The target is a protein from a Thermoproteota archaeon, annotated as containing a UDP-3-O-[3-hydroxymyristoyl] glucosamine N-acyltransferase non-repeat region domain. Its binding site consists of two stretches of beta strand, whose backbones are available for hydrogen bonding, and the loops around them.

The target sequence, which may be one domain of the protein: MTFTNDMYPRAVSDSWEICKTLVKKGASIGANATIICNTTLGEYCMIGSGAVVTRDVPAHGLVVGNPARLVGYVCKCGQPLKDEISRDDKSIKMQCSKCNNETVISIKK

The starting design, an 81-residue minibinder: EYEIEARVNKARGEAAARVTWKDDDGESEPVKRANASEVRDKDDANARYTVPATFTFDEDGIKRTYSFWLDLNGALKFSAQ

The predicted pose of the binder on its target:
């Protein structure tokens, strides 16, 4: 005579998997963008419409695509940054052509 | 600045999201929750839900309203308009 103990199904995993996404000040998220959990959207970054963000977005970064790629930087006013003022091995200082604000872009490493 | 906390229970096919934000002075909006409701799309391999939650964000005098949902993989989707 043998017995078995498999009559009761293994407990269904009734637990909530939790993840957090931090959206910092000024971040702009395009329509139908997908944000993967456990990411940080940096200050004043811009997420392109339909982008799939799979990793942190640097401050002022403009990301587009699936997976999202950094394609440029934006001013806090939303204008794409094109005018480089100066550069060193850690950063680029850019000036907005619309509002003349200066933005320092970190290029670490 | 705001934080989106997403929860997924794969065994139940449920998801929930809450949005918490605060300014430097510590204000926050109420937490919003929704059970998943299935939205079928043949091009989407996962069931998804619509969180009946919007939040309005004034930025530079412009109001933006975000609607969002989660799929069962925990990916957040936003609709901004």
């Amino acid at each position: 005579m043998t017995f078995t103990n498999d009559m009761y199904p293994r407990a269904v995993s009734d637990s909530w998997e939790i993840c957090k996404t931090l959206v910092k000040k000024g971040a702009s998220i395009g329509a139908n963008a997908t944000i993967i959990c456990n990411t940080t959207l940096g200050e004043y970054c811009m997420i392109g419409s339909g982008a799939v963000v799979t990793r942190d977005v640097p401050a002022h970064g403009l990301v587009v695509g699936n997976p999202a790629r950094l394609v440029g930087y934006v001013c806090k006013c939303g204008q794409p940054l094109k005018d480089e003022i100066s550069r060193d091995d850690k950063s680029i200082k850019m000036q907005c052509s619309k509002c003349n604000n200066e933005t320092v872009i970190s290029i670490k490493k | 600045e705001y934080e989106i906390e997403a929860r997924v229970n794969k065994a139940r096919g449920e998801a929930a999201a809450r949005v918490t934000w605060k300014d430097d002075d510590g204000e926050s909006e109420p937490v919003k929750r929704a059970n998943a409701s299935e939205v079928r799309d043949k091009d989407d391999a996962n069931a998804r839900y619509t969180v009946p939650a919007t939040f309005t964000f004034d930025e530079d005098g412009i109001k933006r309203t975000y609607s969002f949902w989660l799929d069962l993989n925990g990916a957040l989707k936003f609709s901004a308009q």

The binder's first strand pairs with target residues Glu17 to Val23, and its fifth strand with target residues Asn32 to Ile35. Every structure and effect on binding here is a computed prediction, presumably a reasonable guess but never a measurement. A script picks the substitutions, and each design is made from the running best and compared with it.

## Design 1: Y66K, L76F, F78M

Binder Tyr66, on strand four, rests against target Ile29. On strand five, Leu76 pairs with target Ile35, and Phe78 lies against target Ile29 and Ile35.

With these substitutions present, the binder's hold is predicted to stay about the same. Phe76 adds packing against target Thr21 and Ile35, while Lys66 leaves Ile29 and Met78 leaves Ile35. The gains and losses may cancel, and the starting design remains the running best.

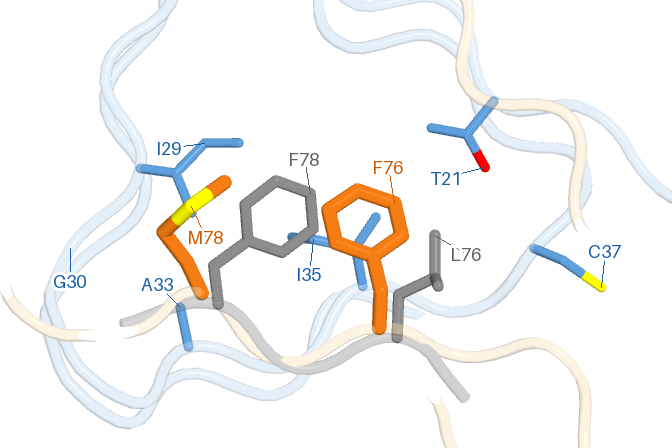
F78M and L76F near target Thr21, Ile29 and Ile35, with old side chains gray, new ones orange and target residues blue. The close-ups each come from a single predicted structure, whose polar contacts are dashed; a bond that most other predictions lack is treated as absent in the text.

## Design 2: A75R

Binder Ala75, on strand five, only grazes target Thr34, Ile35 and Ile36. What A75R does to predicted binding is leave it roughly as is. Arginine merely brushes target Ile36, apparently finding no partner for its charge. Binder Phe78 loses its backbone bonds to the target without evident cost.

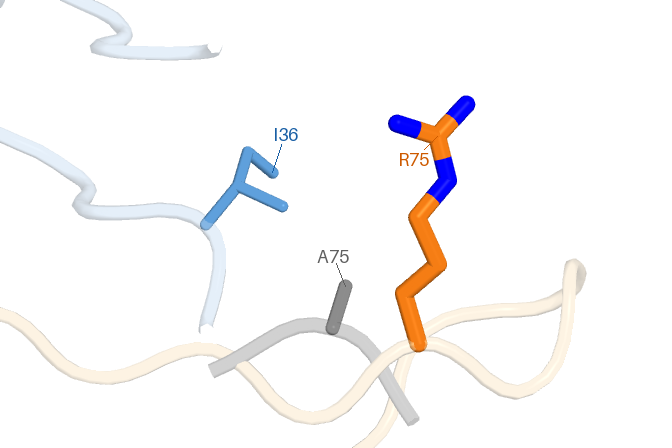
A75R beside target Ile36, with the old binder laid onto the new pose.

## Design 3: E14W, L76N, K77N

Binder Glu14, on strand two, touches target Trp16, while Leu76 pairs with target Ile35 and Lys77 leans on target Thr34. Under these substitutions, predicted binding is worse, and the binder cannot be placed reliably. Adjacent asparagines, which are poor strand formers, might unsettle strand five, though Trp14 could also be responsible.

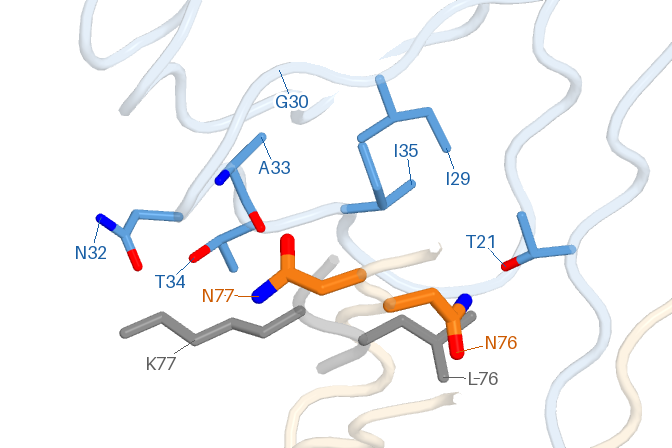
L76N and K77N near target Thr21, Thr34 and Ile35.

## Design 4: R7A, R12N, E14S

Binder Arg7 and Glu14 both touch target Trp16, and Arg12, in the loop between them, forms a salt bridge with target Asp14.

With all three replaced, the modelled hold is about the same. The salt bridge disappears and the binder shifts, bringing Ala7 against target Tyr8, Trp16 and Ile18 and giving binder Lys10 a backbone bond to target Ser15. The new contacts may make up for the lost ones.

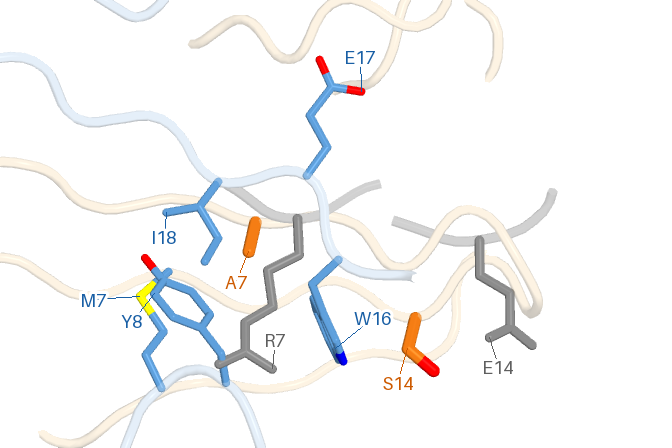
R7A and E14S near target Tyr8, Trp16 and Ile18, with the old binder laid onto the new pose.

## Design 5: E3N

Binder Glu3, on the first strand, lies against target Lys20. What E3N is predicted to do to binding is weaken it. No dependable bound arrangement emerges, so contacts cannot explain the result. Asparagine may simply suit this paired strand poorly.

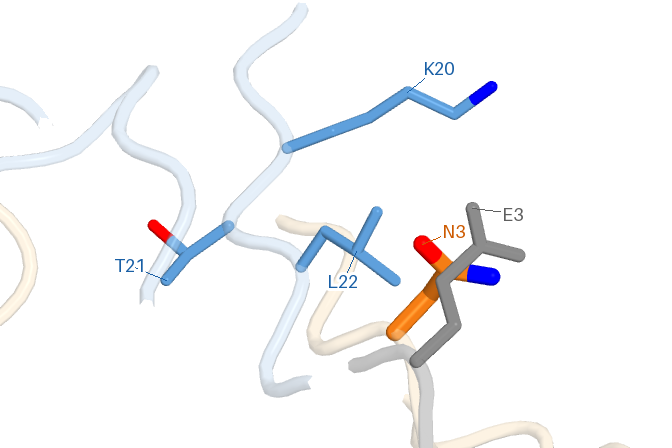
E3N near target Lys20, Thr21 and Leu22.

## Design 6: F78M

Binder Phe78 touches target Ile29 and Ile35 and makes backbone bonds to target Asn32 and Ala33. Under F78M alone, computed binding is essentially unaffected. Methionine keeps the Ile29 contact and the Ala33 bond, suggesting that a flexible hydrophobic side chain can stand in for the ring.

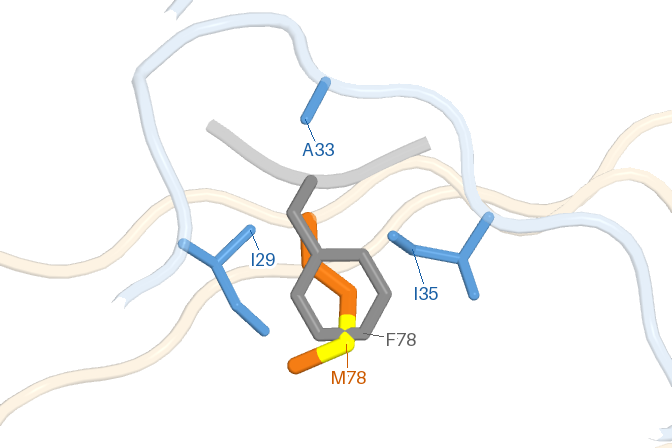
F78M among target Ile29, Ala33 and Ile35.

## Design 7: N9Y, F57D, L76F

Binder Asn9 hydrogen bonds to target Asp14 and touches Trp16. Binder Phe57, on strand three, has no lasting target contact, and Leu76 pairs with target Ile35.

Provided these substitutions are present, the hold is expected to loosen. The binder's placement becomes uncertain. Since L76F is tolerated in design 1, the likelier causes are the loss of Asn9's hydrogen bond or a charge at position 57 disturbing the binder's fold.

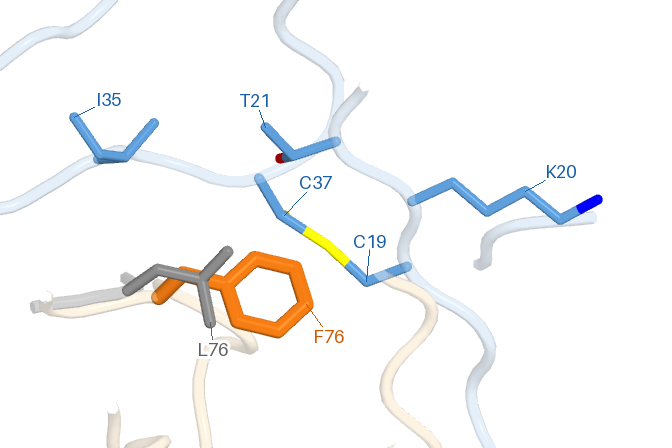
L76F near target Cys19, Thr21, Ile35 and Cys37.

## Design 8: I4S, E59H, K77W

Binder Ile4 pairs with target Thr21, Glu59 skims target Gly26 and Ala27, and Lys77 touches target Thr34. The predicted effect of this set is to weaken binding, and no trustworthy pose remains. Serine favors strands less than isoleucine does and could loosen the pairing, but no substitution is isolated here.

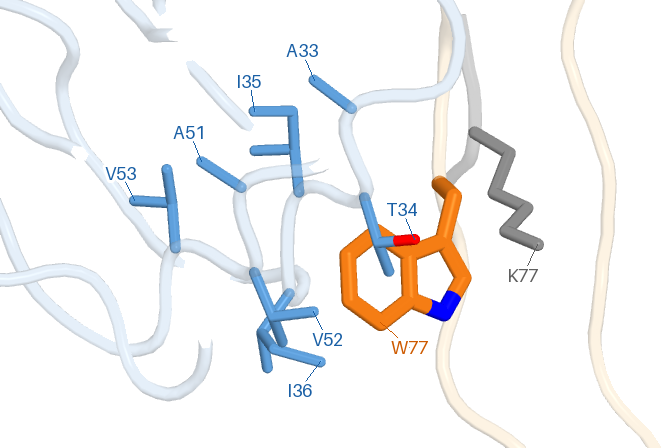
K77W near target Thr34 and Ile36, with the variant laid onto the earlier design's pose.

## Design 9: E1G

Glu1, at the binder's amino terminus, sits against target Leu22 and Lys24. Under E1G, predicted binding is far better, and this design becomes the running best.

Glycine itself hardly meets the target. Elsewhere, binder Asp60 gains a salt bridge to target Lys25, while binder Lys77 eases off target Thr34. Removing the terminal side chain plausibly lets the loop carrying Asp60 settle against the target, so the benefit may be indirect.

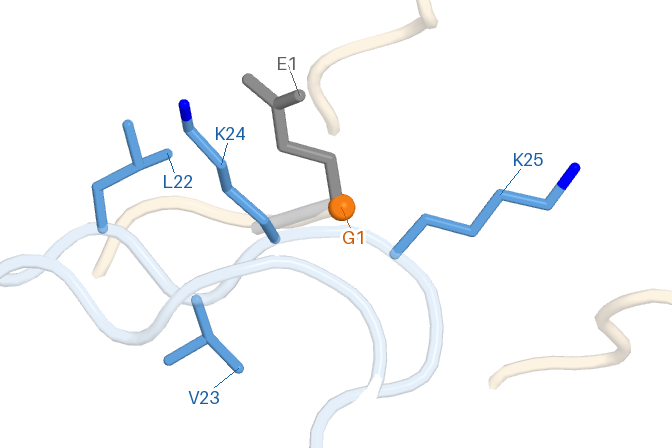
E1G beside target Leu22, Val23, Lys24 and Lys25.

## Design 10: V8I

Binder Val8, on the first strand, pairs with target Glu17. With V8I present, the hold is expected to stay much as it is. Isoleucine makes the same backbone bond, as seems reasonable for another beta-branched, strand-friendly residue. The substitution is not kept.

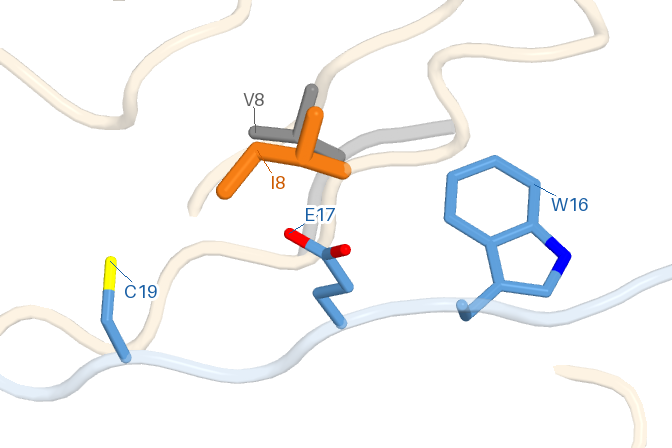
V8I near target Trp16, Glu17 and Cys19.

## Design 11: E5L, A6M, Y66I

Binder Glu5 touches target Ile18 and Lys20, and Ala6 pairs with target Cys19. Binder Tyr66 touches target Ile29 and now also bonds to the backbone of target Ala27.

What these substitutions do to modelled binding is weaken it. Met6 reaches target Cys37, but Leu5 loses Ile18, Ile66 disengages, and the binder shifts, breaking Asp60's salt bridge. Extra bulk on the paired strand may push the binder out of position.

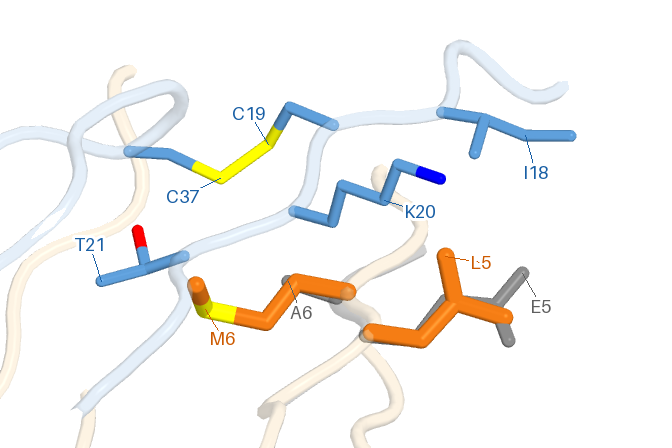
A6M and E5L near target Ile18, Lys20 and Cys37.

## Design 12: A11L, D24G, D60F

All three sites lie in binder loops. Ala11 touches target Asp14, Asp24 grazes target Lys25, and Asp60 bridges to that lysine and hydrogen bonds to target Tyr44.

Under this set, computed binding is worse. Leu11 adds contact with target Ser13, but Gly24 and Phe60 have no stable partner on the target. Losing the charge pair with Lys25 is a likely contributor.

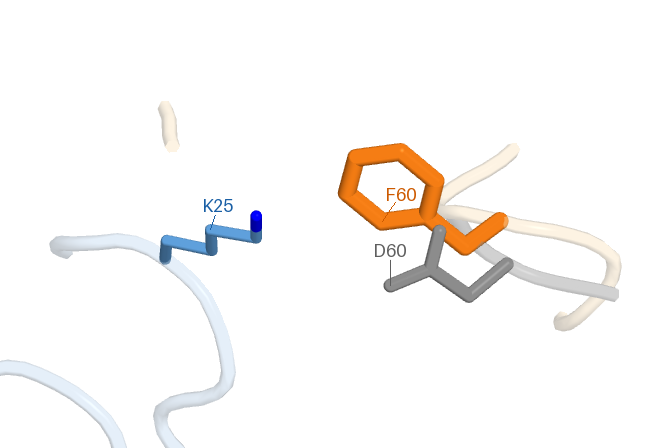
D60F beside target Lys25, with the old binder laid onto the new pose.

## Design 13: E59L, R64M, L76Y

Binder Glu59 and Arg64 both hydrogen bond to the backbone of target Gly26, and Glu59 also touches target Lys25. Binder Leu76 rests on target Thr21.

Provided these substitutions are present, the hold is predicted to loosen greatly. Tyr76 trades Thr21 for target Ile35 and Cys37, and binder Tyr2 stops packing against target Val23. The side chains of Leu59 and Met64 cannot replace the bonds to Gly26, which suggests this target loop prefers polar partners.

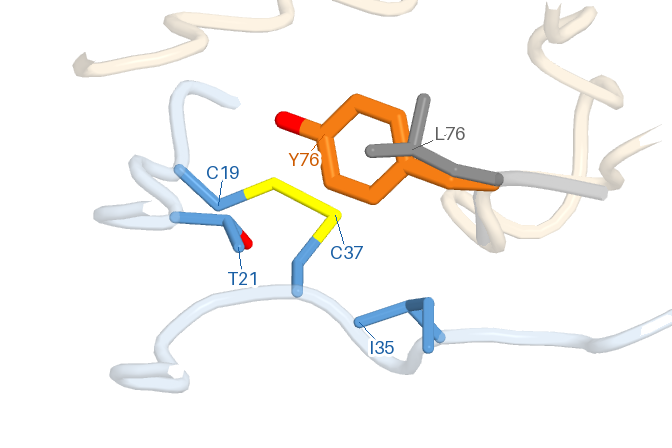
L76Y among target Cys19, Thr21, Ile35 and Cys37.

## Design 14: E3R, A75N, K77T

Binder Glu3 touches target Lys20, while Ala75 and Lys77 only skim the target stretch from Asn32 to Ile36. What this set does to predicted binding is strengthen it, and all three substitutions join E1G in the running best.

Asn75 lies against target Ile36 and bonds to the backbone of Cys37. Thr77 touches target Asn32 and hydrogen bonds to Thr34. Short polar side chains seem well matched to this strand. Arg3 makes little contact, so an acid at position 3 appears dispensable.

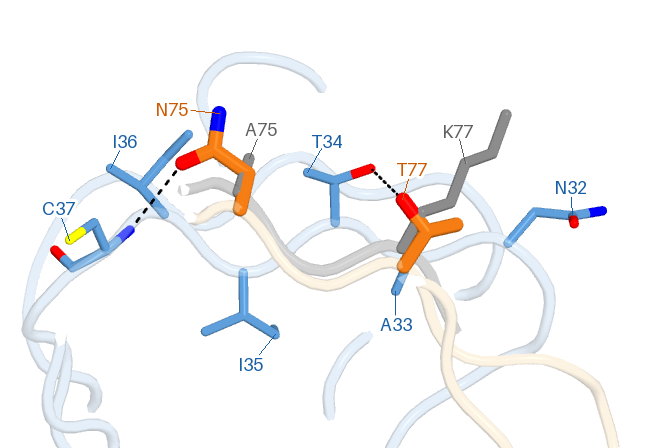
A75N and K77T along target Asn32, Thr34, Ile36 and Cys37.

## Design 15: R7D, A11K, D60E

Binder Arg7 spans target Trp16 and Ile18, Ala11 touches target Asp14, and Asp60 bridges to target Lys25. Under these substitutions, predicted binding is far worse.

Glu60 keeps the salt bridge, but Asp7 misses Ile18 and Lys11 leaves Asp14. Binder Glu5 also loses Ile18, and binder Asn9 its bond to Asp14. The damage probably centers on the first strand and the loop after it.

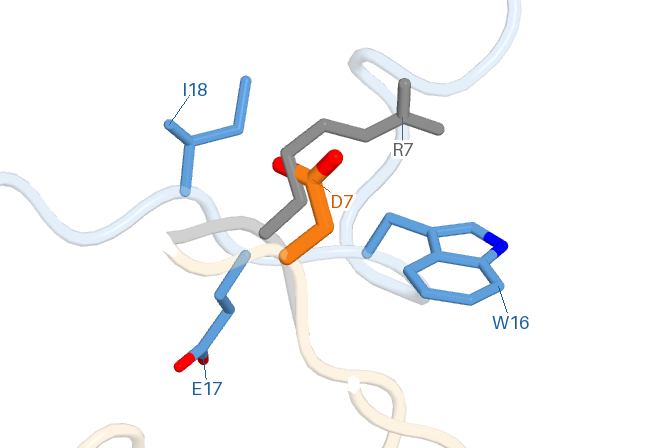
R7D near target Trp16, Glu17 and Ile18.

## Design 16: Y2N, T77N, F78S

Binder Tyr2 covers target Val23, Thr77 engages target Asn32 and Thr34, and Phe78 covers target Ile29 and Ile35. With these replaced, the hold is expected to loosen sharply.

Backbone pairing survives, Asn77 still bonds to Thr34, and Ser78 even adds hydrogen bonds to the target backbone. Yet all three positions lose their packing, which extra polar bonds apparently cannot replace.

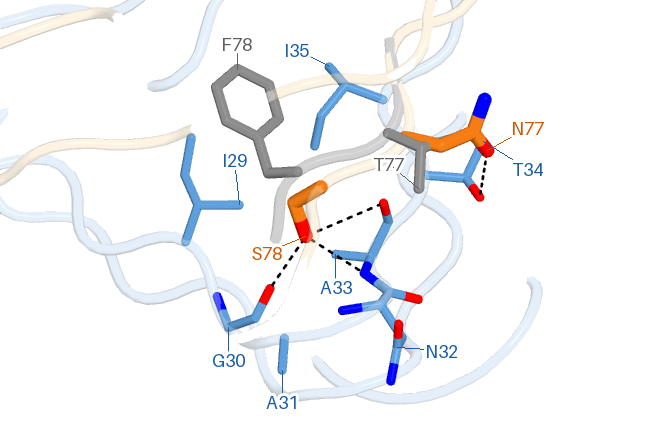
F78S and T77N near target Ile29, Asn32, Thr34 and Ile35.

## Design 17: T77A

Binder Thr77 sits against target Asn32 and hydrogen bonds to target Thr34. What T77A does to computed binding is weaken it greatly.

Alanine loses both interactions. Because the substitution comes alone, it points directly to this side chain. Threonine probably fits because it combines a hydroxyl for bonding with a branched shape that packs well and favors a strand.

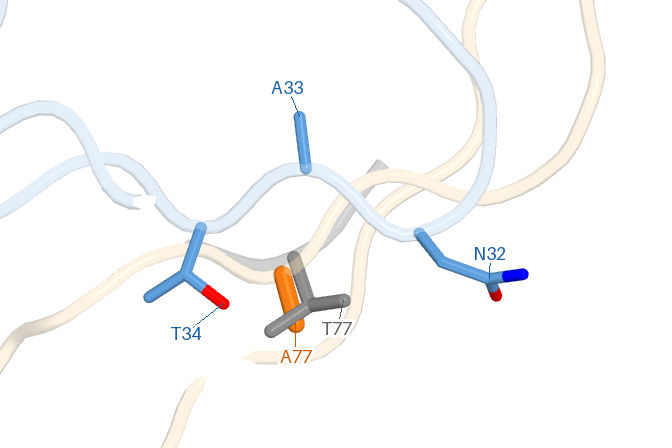
T77A beside target Asn32, Ala33 and Thr34.

## Design 18: Y2D, D60N, N75V

Binder Tyr2 pairs with target Val23, Asp60 bridges to target Lys25, and Asn75 engages target Ile36 and Cys37. Under this set, modelled binding is far worse.

Asp2 finds a salt bridge with target Lys24, but the first strand slips: binder Arg3 takes over Val23, and binder Ile4 and Ala6 lose their backbone partners. Asn60 and Val75 also give up their predecessors' contacts. The new charge pair may draw the strand out of register.

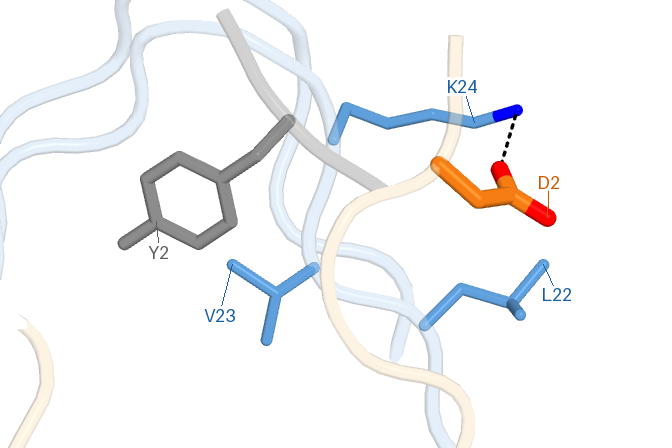
Y2D near target Leu22, Val23 and Lys24, with the old binder laid onto the new pose.

## Design 19: V8I, A47G, Y66R

Binder Val8 pairs with target Glu17. Neither Ala47, in a binder loop, nor Tyr66 touches the target consistently in the running best.

Provided these substitutions are present, the hold is predicted to tighten, and all three are kept. Ile8 retains the backbone bond, while Gly47 and Arg66 make no lasting target contact, so the contacts do not explain the gain. V8I alone is neutral in design 10, hinting at the other two substitutions or the combination.

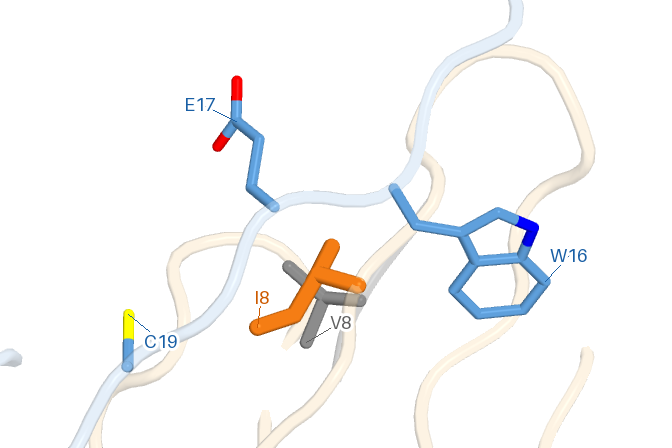
V8I near target Trp16, Glu17 and Cys19.

## What this target wants

Design 19 is the overall best. It carries E1G, E3R, V8I, A47G, Y66R, A75N and K77T, has a confidently modelled interface, and is predicted to bind far better than the start.

Its sequence: GYRIEARINKARGEAAARVTWKDDDGESEPVKRANASEVRDKDDANGRYTVPATFTFDEDGIKRTRSFWLDLNGNLTFSAQ

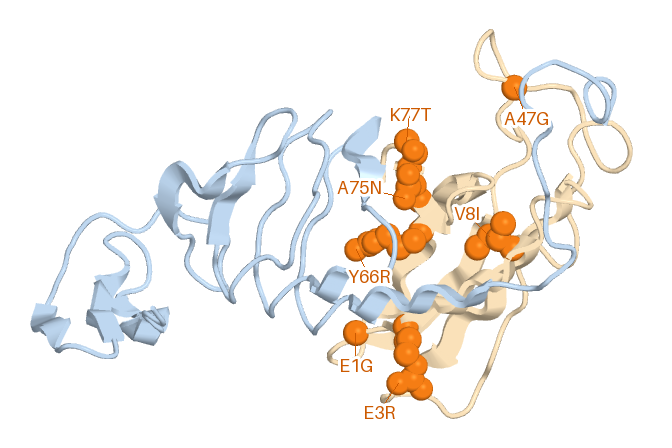
The final complex, with the target pale blue, the binder pale orange and side chains that differ from the start as orange spheres.

The predictions favor a binder that pairs with both target strands. Binder positions 2, 4, 6 and 8 bond to the backbones of target Val23, Thr21, Cys19 and Glu17, with Tyr2's ring covering Val23 and the long Arg7 reaching across target Trp16 and Ile18. On strand five, the clearest preference is threonine at 77, facing target Asn32 and Thr34. Around it, the favored pattern is asparagine at 75, a hydrophobic residue at 76 and a large hydrophobic one at 78, against target Ile29.

Near the target's Lys25 and Gly26, the predictions favor glycine at binder position 1, an acid at 60 and hydrogen-bonding side chains at 59 and 64. They disfavor asparagine at 3 and alanine at 77. Less certainly, since these changes come in groups, they also argue against aspartate at 2 or 7, hydrophobic replacements at 59, 60 and 64, and trading the packing at 2 and 78 for small polar side chains.